# Nanobody variants against an archaeal 3-oxoacid CoA-transferase

The target is a 3-oxoacid CoA-transferase from Archaea: MNFSKTELMAIAAARMIAKSQAKTIFVGTGLPLLAATLAARLYMHEITLIYESGGISHAPRHLPISVADTRTYKGGFMTTTMDYVMSLASTGRIDLGLLGGAQIDPYGNLNTTVIGSWEKPSVRLPGSGGANEVGSLSNKVMIIMRQDKRKFVPKVDFITTPGWLQGGDSRKEAGLPTPSGPWMVVTQLGLYDFNGKNKRMRLIALMPGVSLDEVQANSSFEIEVASNVGAICDPTEEEIKILRDIDKYKILTGKEE

The starting nanobody, numbered sequentially along its chain: EVQLVESGGGLVQPGGSLRLSCAASGFTFMFIGMSWVRQAPGKGLEWIGRIRLRGRTNYNPSLESLVTISRDNSKNTLYLQMNSLRAEDTATYYCARDLGLSPSGIDGLDYWGQGTTVTVSS

Backbone model:
């Protein structure tokens, strides 16, 4: 059965979304939306997507081309503001936030907008009130991103989205909500929790065909590994079929092996 | 809402056989793997095995010769056949949805039934 690394990431993320048992999910576009939509189609009953644009709806039947695409609004759309979405997050009403990033460190701190010199980027997200801040206040935060030495770094160039900060109680001591924080990371190489030493990320499962050496070779810091780590089950034919129906224009999955 | 309801437990004599059922609702049963888990009195959870969408099974090696897992997708029902039962097989038996996030064991199970009790006694 043929599938790409992006398809594998989406399927693994969808399985993890189902494991979260979330009813309300904060999501942007791209791979997180693909994964959430797949989870809704296959594994979950009656989930609500809260979009970074402020829209609230049931999961779409087909992947929208952009967040502004009217197809994201089928099935009972409600238009709201980021202030209302922030209120939902801060009062614990968003079960799961789906985030991506350009860099991640061992404690799940993310840099989503700035690499290297921030004076040079054409776009930089401001702090308070942005989509990353709303997502980070969700009860659980799942990070979906590609893994290589440039992305998995000992220290991100700039923290746009705080994770467990310096580990231990440092997130709580910084005044961030205690129930919220990084829960899982999904990459093309494996699955990570934050039950490592001092709240560090810890590899808990491998993608099919991936070795521990490959995981370590694609990280610029030492990866803590859970005992008895093994591979997740291969994608099923049904997962692949429905995933490809959702992403029928091949925007996210069509250009990768 | 996901619901899993086990049935078929009860008293059985040593050497006997028993078939447990798990009725599933609230999701597309045929698309999702399923597992059986048991818990003997005073003991921890013991994963029995899983069945994938197309009937492929994986079993706990220590139990493989004693059990058979099957499914009937037209009835949304999962089955556990147990043969040559012994007193040590006395336990509460649970069915659960299996997301395929672990090579074996209980870590990838997201919804559980309430359990059905099997007592093997003369």
């Amino acid at each position: 059965m043929n599938f790409s690394k992006t398809e594998l990431m989406a399927i693994a993320a969808a399985r993890m979304i189902a494991k979260s048992q979330a009813k309300t999910i904060f999501v942007g576009t791209g791979l997180p939306l693909l994964a959430a939509t797949l989870a809704a189609r296959l594994y979950m009953h009656e989930i609500t997507l809260i979009y970074e644009s402020g829209g609230i709806s049931h999961a779409p039947r087909h992947l929208p081309i952009s967040v502004a695409d009217t197809r994201t609004y089928k099935g009972g759309f409600m238009t709201t503001t980021m202030d209302y979405v922030m209120s939902l997050a801060s009062t614990g009403r968003i079960d799961l936030g789906l985030l991506g990033g350009a860099q991640i460190d061992p404690y799940g701190n993310l840099n989503t907008t700035v690499i290297g010199s921030w004076e040079k980027p054409s776009v930089r997200l401001p702090g308070s009130g942005g989509a990353n801040e709303v997502g980070s206040l969700s009860n659980k935060v799942m990070i979906i991103m590609r893994q290589d030495k440039r992305k998995f770094v000992p220290k991100v160039d700039f923290i746009t989205t705080p994770g467990w900060l310096q580990g231990g109680d440092s997130r709580k001591e910084a005044g961030l909500p205690t129930p919220s924080g990084p829960w899982m990371v999904v990459t093309q190489l494996g699955l990570y929790d934050f039950n490592g030493k001092n709240k560090r990320m810890r590899l808990i499962a491998l993608m099919p065909g991936v070795s521990l050496d490959e995981v370590q070779a694609n990280s610029s810091f030492e990866i803590e590994v859970a005992s008895n780590v093994g591979a997740i089950c291969d994608p099923t034919e049904e997962e692949i079929k429905i995933l490809r129906d959702i992403d029928k224009y091949k925007i996210l999955t069509g250009k990768e092996e | 809402e996901v619901q899993l309801v086990e049935s078929g437990g009860g008293l059985v004599q040593p050497g006997g056989s028993l078939r447990l059922s798990c009725a599933a609702s609230g999701f597309t049963f045929m698309f999702i793997g399923m597992s059986w888990v048991r818990q003997a009195p005073g003991k921890g959870l013991e994963w029995i095995g899983r069945i994938r969408l197309r009937g492929r099974t994986n079993y706990n090696p220590s139990l493989e010769s004693l059990v058979t897992i099957s499914r009937d997708n037209s009835k949304n029902t999962l089955y556990l056949q147990m043969n040559s039962l012994r007193a040590e097989d006395t336990a509460t038996y649970y069915c659960a949805r299996d997301l395929g996030l672990s090579p074996s064991g209980i870590d990838g199970l997201d919804y559980w039934g309430q359990g059905t009790t099997v007592t093997v006694s003369s």

All structures and binding outcomes here are computed predictions, not measurements.

## F31D/S102L

The binder's F31, in CDR1, rests against target L42 and E238, while S102, in CDR3, grazes target A231 and C233. What does F31D/S102L do?

The variant is predicted to bind far worse, so the starting design remains the template, the best design so far on which changes are made. No reliable pose emerges. Charge beside a leucine or bulk at 102 could be responsible.

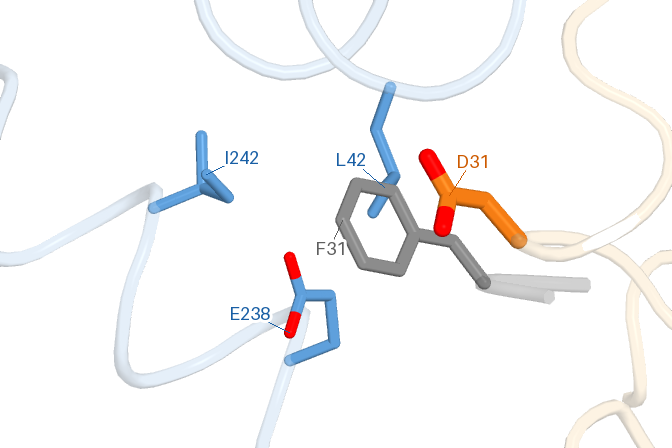
F31D near target L42, E238 and I242, with the old side chain gray, the new one orange and target residues blue. Dashes in these pictures mark polar contacts in a single prediction; the text goes by what most predictions agree on, which may be fewer bonds.

## Y111G

What happens when Y111G removes the CDR3 ring that lies against target Q21?

The change is expected to hurt, and the binder's placement becomes uncertain. Besides giving up a contact, glycine may make the base of the loop too flexible.

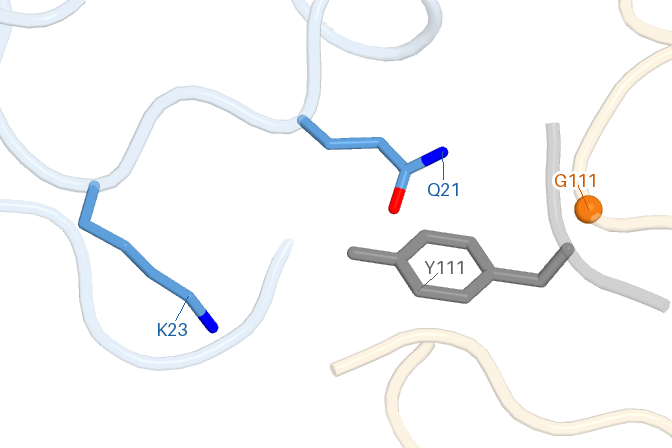
Y111G beside target Q21 and K23.

## R97W

R97, at the start of CDR3, hydrogen-bonds to the backbone of target Y43. How does tryptophan fare there?

It is strongly disfavored by the calculation, which finds no convincing complex. A rigid indole probably cannot reach the backbone as the long, flexible arginine does.

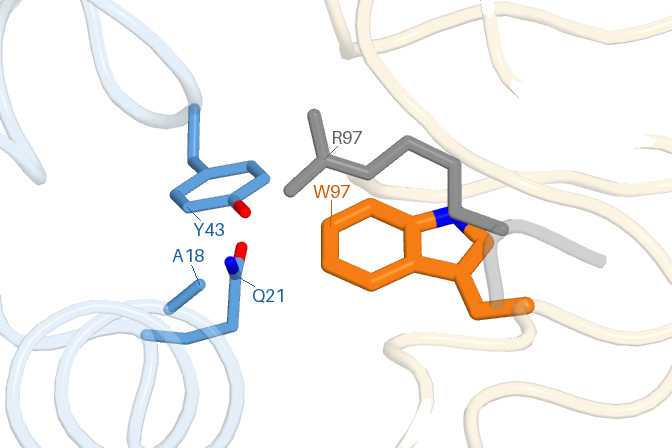
R97W with target A18, Q21 and Y43.

## R52N/D110Q

R52 in CDR2 only brushes target C233 and D234, and D110 in CDR3 hydrogen-bonds through its backbone to target Q21. What follows from neutralizing both with R52N/D110Q?

A large predicted loss follows, without a dependable pose. The old contacts do not explain it, since glutamine could make the same backbone bond.

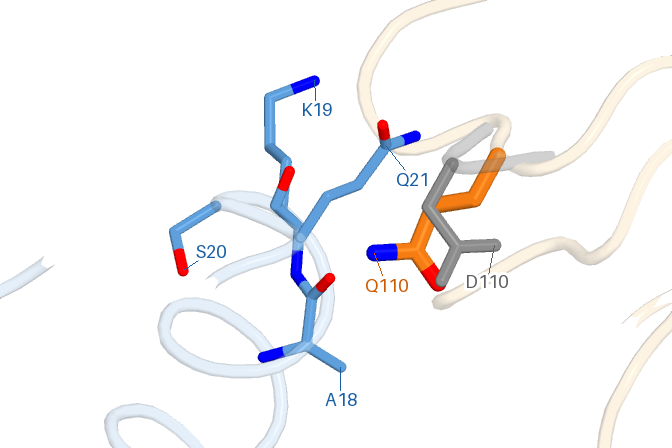
D110Q laid onto the template's pose, near target K19, S20 and Q21.

## S102K

How does S102K, taken alone, affect the serine position that skims target A231 and C233?

Predicted binding is much worse, and the arrangement of the complex is unclear. Both variants that enlarge this serine fare poorly, so space may be tight or the turn may need a small residue.

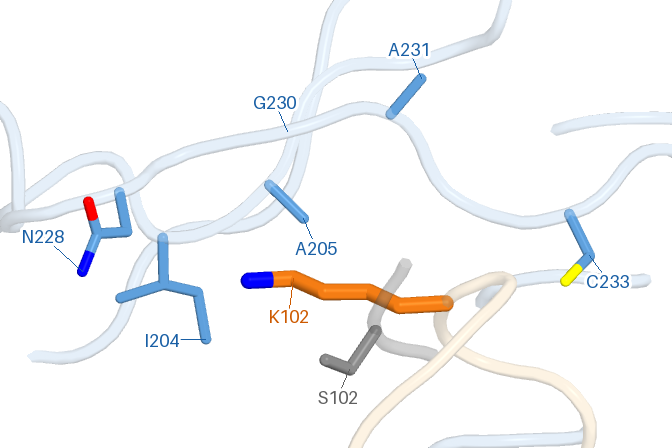
S102K among target A205, G230, A231 and C233.

## F31H/I32F

In CDR1, F31 meets target L42 and E238, and I32 leans on target Y43. What comes of F31H/I32F?

The calculation disfavors the pair and leaves the new contacts unresolved. Phenylalanine may crowd target Y43, but this variant cannot separate the two changes.

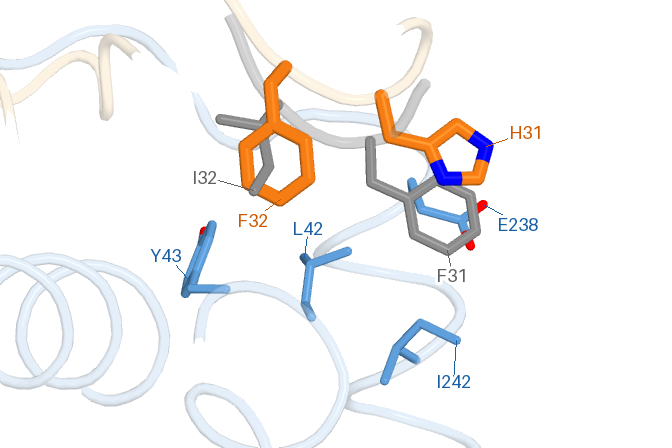
F31H/I32F facing target L42, Y43, E238 and I242.

## I32R/L99I

I32 and CDR3's L99 both touch target Y43. L99 also nestles among target R15, A18 and K19, with its backbone hydrogen-bonded to R15. What is the effect of I32R/L99I?

It is expected to hurt badly, and no trustworthy pose results. Either a charge or altered branching could disrupt this shared nonpolar packing.

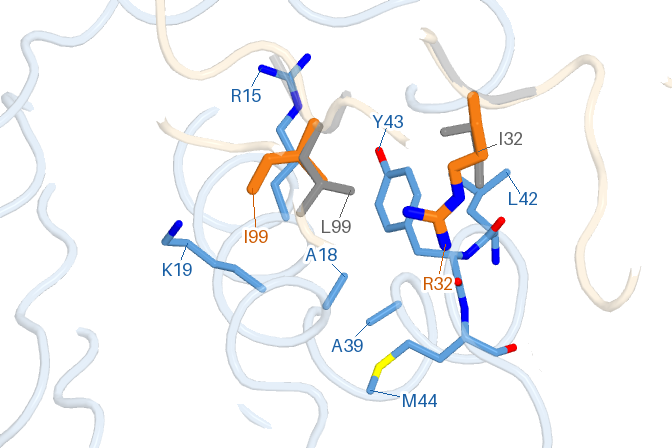
I32R/L99I overlaid on the template's pose, with target R15, A18, K19, L42 and Y43.

## D107K

The backbone of D107 in CDR3 hydrogen-bonds to target K19. What if D107K reverses its charge?

The predicted loss is large, with no settled binding mode. Lysine has the same backbone atoms, so a plausible cause is repulsion between its side chain and target K19.

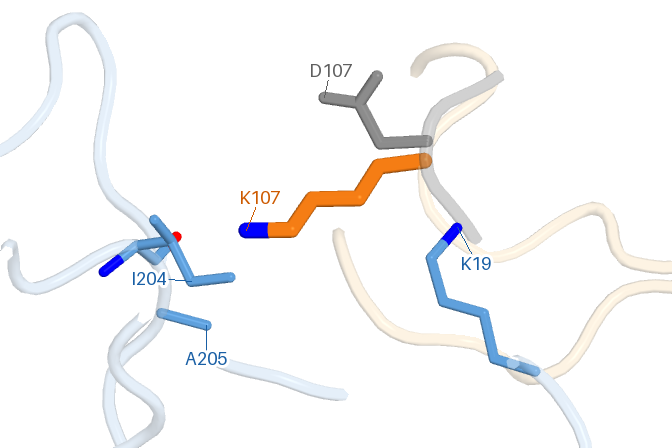
D107K placed on the template's pose, near target K19, I204 and A205.

## R54K

R54 in CDR2 forms a salt bridge with target E237. Does it matter if lysine supplies the charge?

Yes, R54K is predicted to bind better and becomes the template. K54 keeps the bridge to E237. Its compact charged tip may suit this helical glutamate, although the unchanged pairing does not explain the gain.

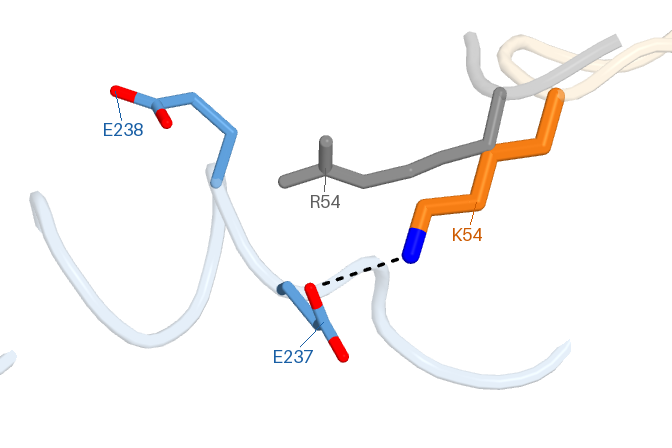
R54K opposite target E237 and E238.

## R97K/Y111F

R97 bonds to the backbone of target Y43, and Y111 contacts target Q21. How does the conservative pair R97K/Y111F compare with the template?

It is heavily disfavored by the calculation and cannot be placed with confidence. The shorter lysine may miss arginine's hydrogen bond, though losing the tyrosine hydroxyl could also contribute.

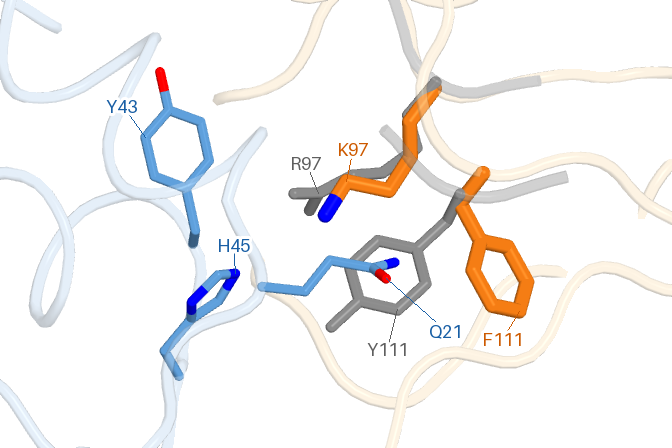
R97K/Y111F with target Q21, Y43 and H45.

## L53Q/L101W

L53 in CDR2 touches target T236, while L101 in CDR3 sits against the helix bearing target R15, M16 and K19. What does L53Q/L101W bring?

It brings a large predicted loss and an uncertain pose. Glutamine may weaken a hydrophobic contact, tryptophan may be too broad to fit against the helix, or both.

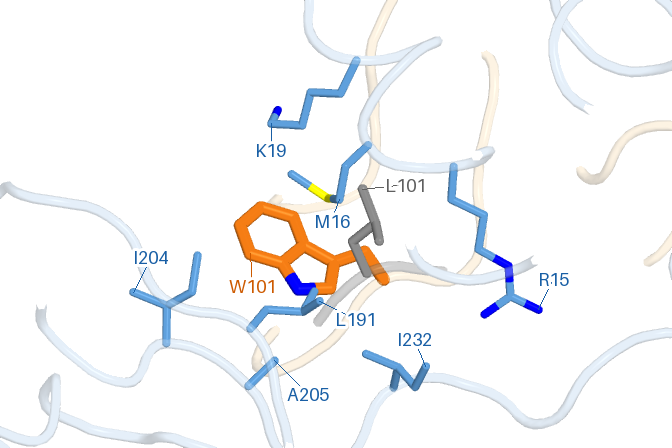
L101W near target R15, M16, K19, L191 and I232.

## L99I

What does L99I do by itself, where leucine fits among target R15, A18, K19 and Y43?

This variant is predicted to bind far worse and lacks a credible pose. Isoleucine is the same size but branches next to the backbone, which may spoil the fit or the bond to R15. This change alone could account for the I32R/L99I result.

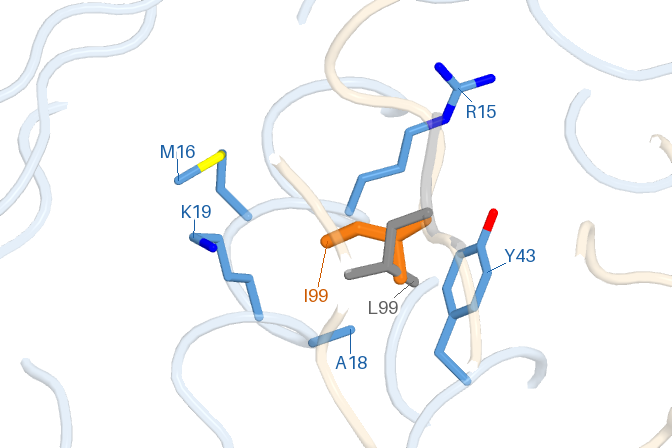
L99I superimposed on the template's pose, among target R15, A18, K19 and Y43.

## G33Y

G33 in CDR1 makes no lasting contact with the target. What happens when it becomes tyrosine?

The calculation favors G33Y, which joins R54K in the template. Y33 lies against target C233 and T236, probably filling unused space along that loop. Elsewhere, I32 gains contact with target L42 and R97 with target Y43, beyond its hydrogen bond, while Y111 loses target Q21.

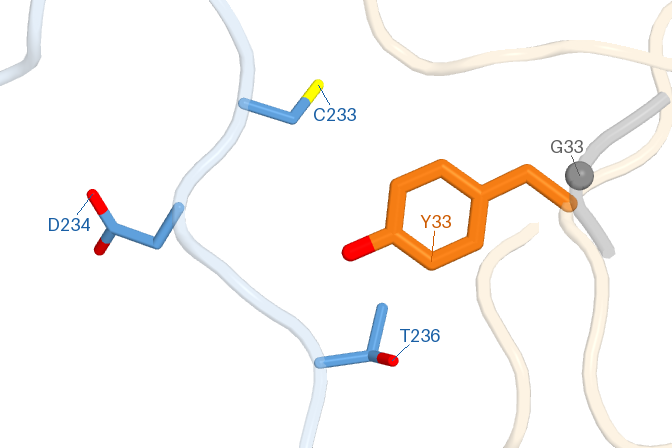
G33Y alongside target C233, D234 and T236.

## M30S/F31H

M30 in CDR1 has no consistent target partner, and F31 now touches target L42, E238 and I242. How does M30S/F31H fare?

It is a predicted gain, and both changes enter the template. S30 stays off the target, while H31 keeps L42 and E238 but not I242. Histidine may suit the nearby glutamate, or serine an exposed position, but neither is tested alone. The earlier loss with F31H/I32F may therefore stem from I32F, though the template differs.

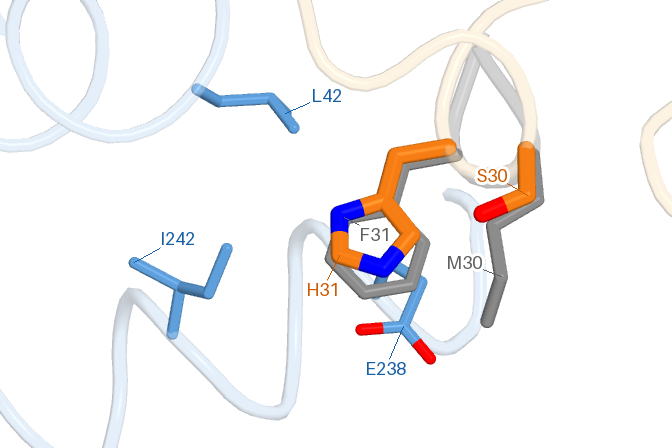
M30S/F31H with target L42, E238 and I242.

## R97A

R97 now both presses against target Y43 and bonds to its backbone. What if R97A trims it to a methyl group?

That is expected to hurt greatly. A97 loses steady contact with the target, Y33 loses target C233, and L99 no longer packs against target R15 or Y43. New backbone hydrogen bonds link binder F27 to target H45 and binder T28 to target Y43, suggesting that the nanobody shifts without its arginine anchor.

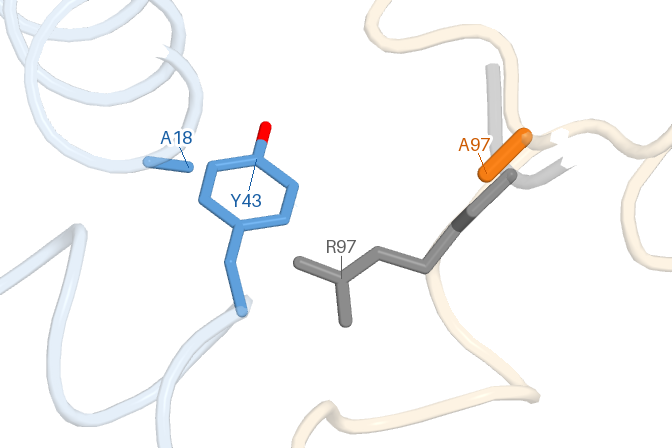
R97A near target A18 and Y43.

## I32W/G100L

I32 contacts target Y43, and the backbone of G100 in CDR3 hydrogen-bonds to target R15 and the backbone of C233. What results from enlarging both with I32W/G100L?

The pair is strongly disfavored by the calculation. W32 still meets Y43, L100 keeps both bonds and adds packing against R15 and C233, and Y111 gains a hydrogen bond to target Q21. However, H31 loses target L42 and E238, and Y33 loses C233. Bulk at either position may pry CDR1 away.

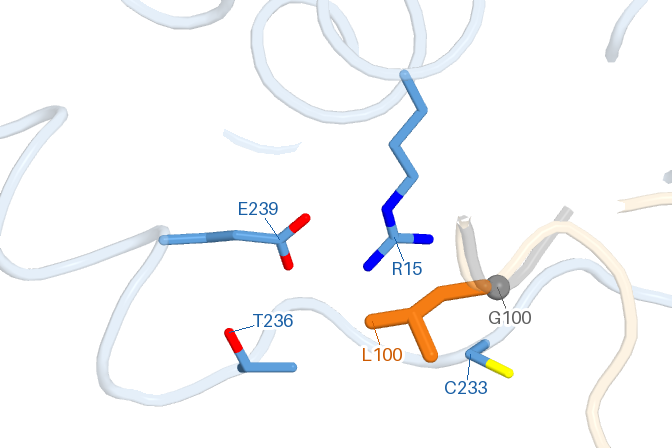
G100L with target R15, C233, T236 and E239.

## G100T

With G100 bridging target R15 and C233 through its backbone, what does G100T do alone?

It causes a large predicted loss, yields no reliable pose and leaves the template unchanged. Glycine probably permits a close approach or backbone shape that larger residues make costly.

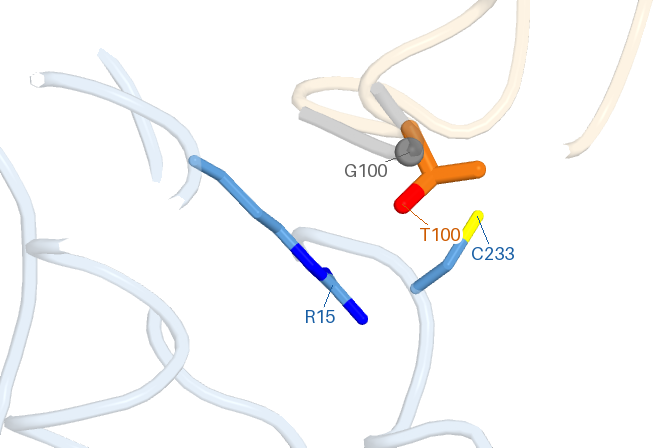
G100T set onto the template's pose, beside target R15 and C233.

## M30S/F31H/G33Y/R54K

The best design overall carries these four changes. It is predicted to bind far better than the start, and its interface is modelled with confidence.

Its sequence: EVQLVESGGGLVQPGGSLRLSCAASGFTFSHIYMSWVRQAPGKGLEWIGRIRLKGRTNYNPSLESLVTISRDNSKNTLYLQMNSLRAEDTATYYCARDLGLSPSGIDGLDYWGQGTTVTVSS

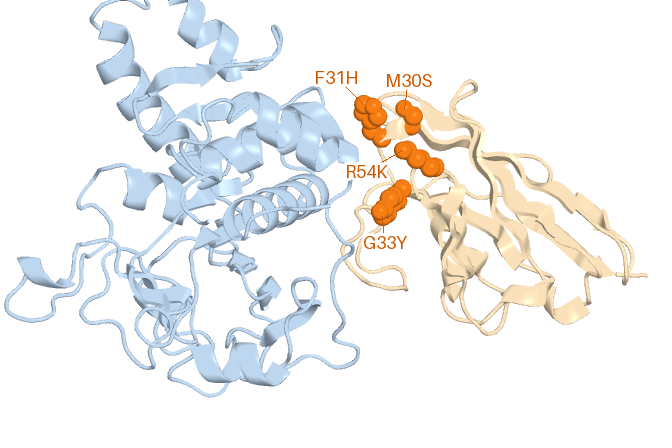
The whole final complex, with the target pale blue, the binder pale orange and the side chains that differ from the start as orange spheres.

## What does this target want from a binder?

The predictions favor a closely fitted CDR3. Arginine at 97 reaches the backbone of target Y43, leucines at 99 and 101 cover the target helix from R15 to K19, and glycine at 100 links target R15 and C233. The evidence is firmest at 97, 99 and 100, where single changes bring large predicted losses.

Around this core, they favor tyrosine at 33 against target C233 and T236, and lysine over arginine at 54 opposite target E237. Serine at 30 and histidine at 31 are favored as a pair. I32 and L53 supply aliphatic contacts to target Y43 and T236, although neither is changed alone.

The predictions argue against replacing R97, branching next to the backbone at 99, any added bulk at 100, lysine at 102 or 107, and glycine at 111.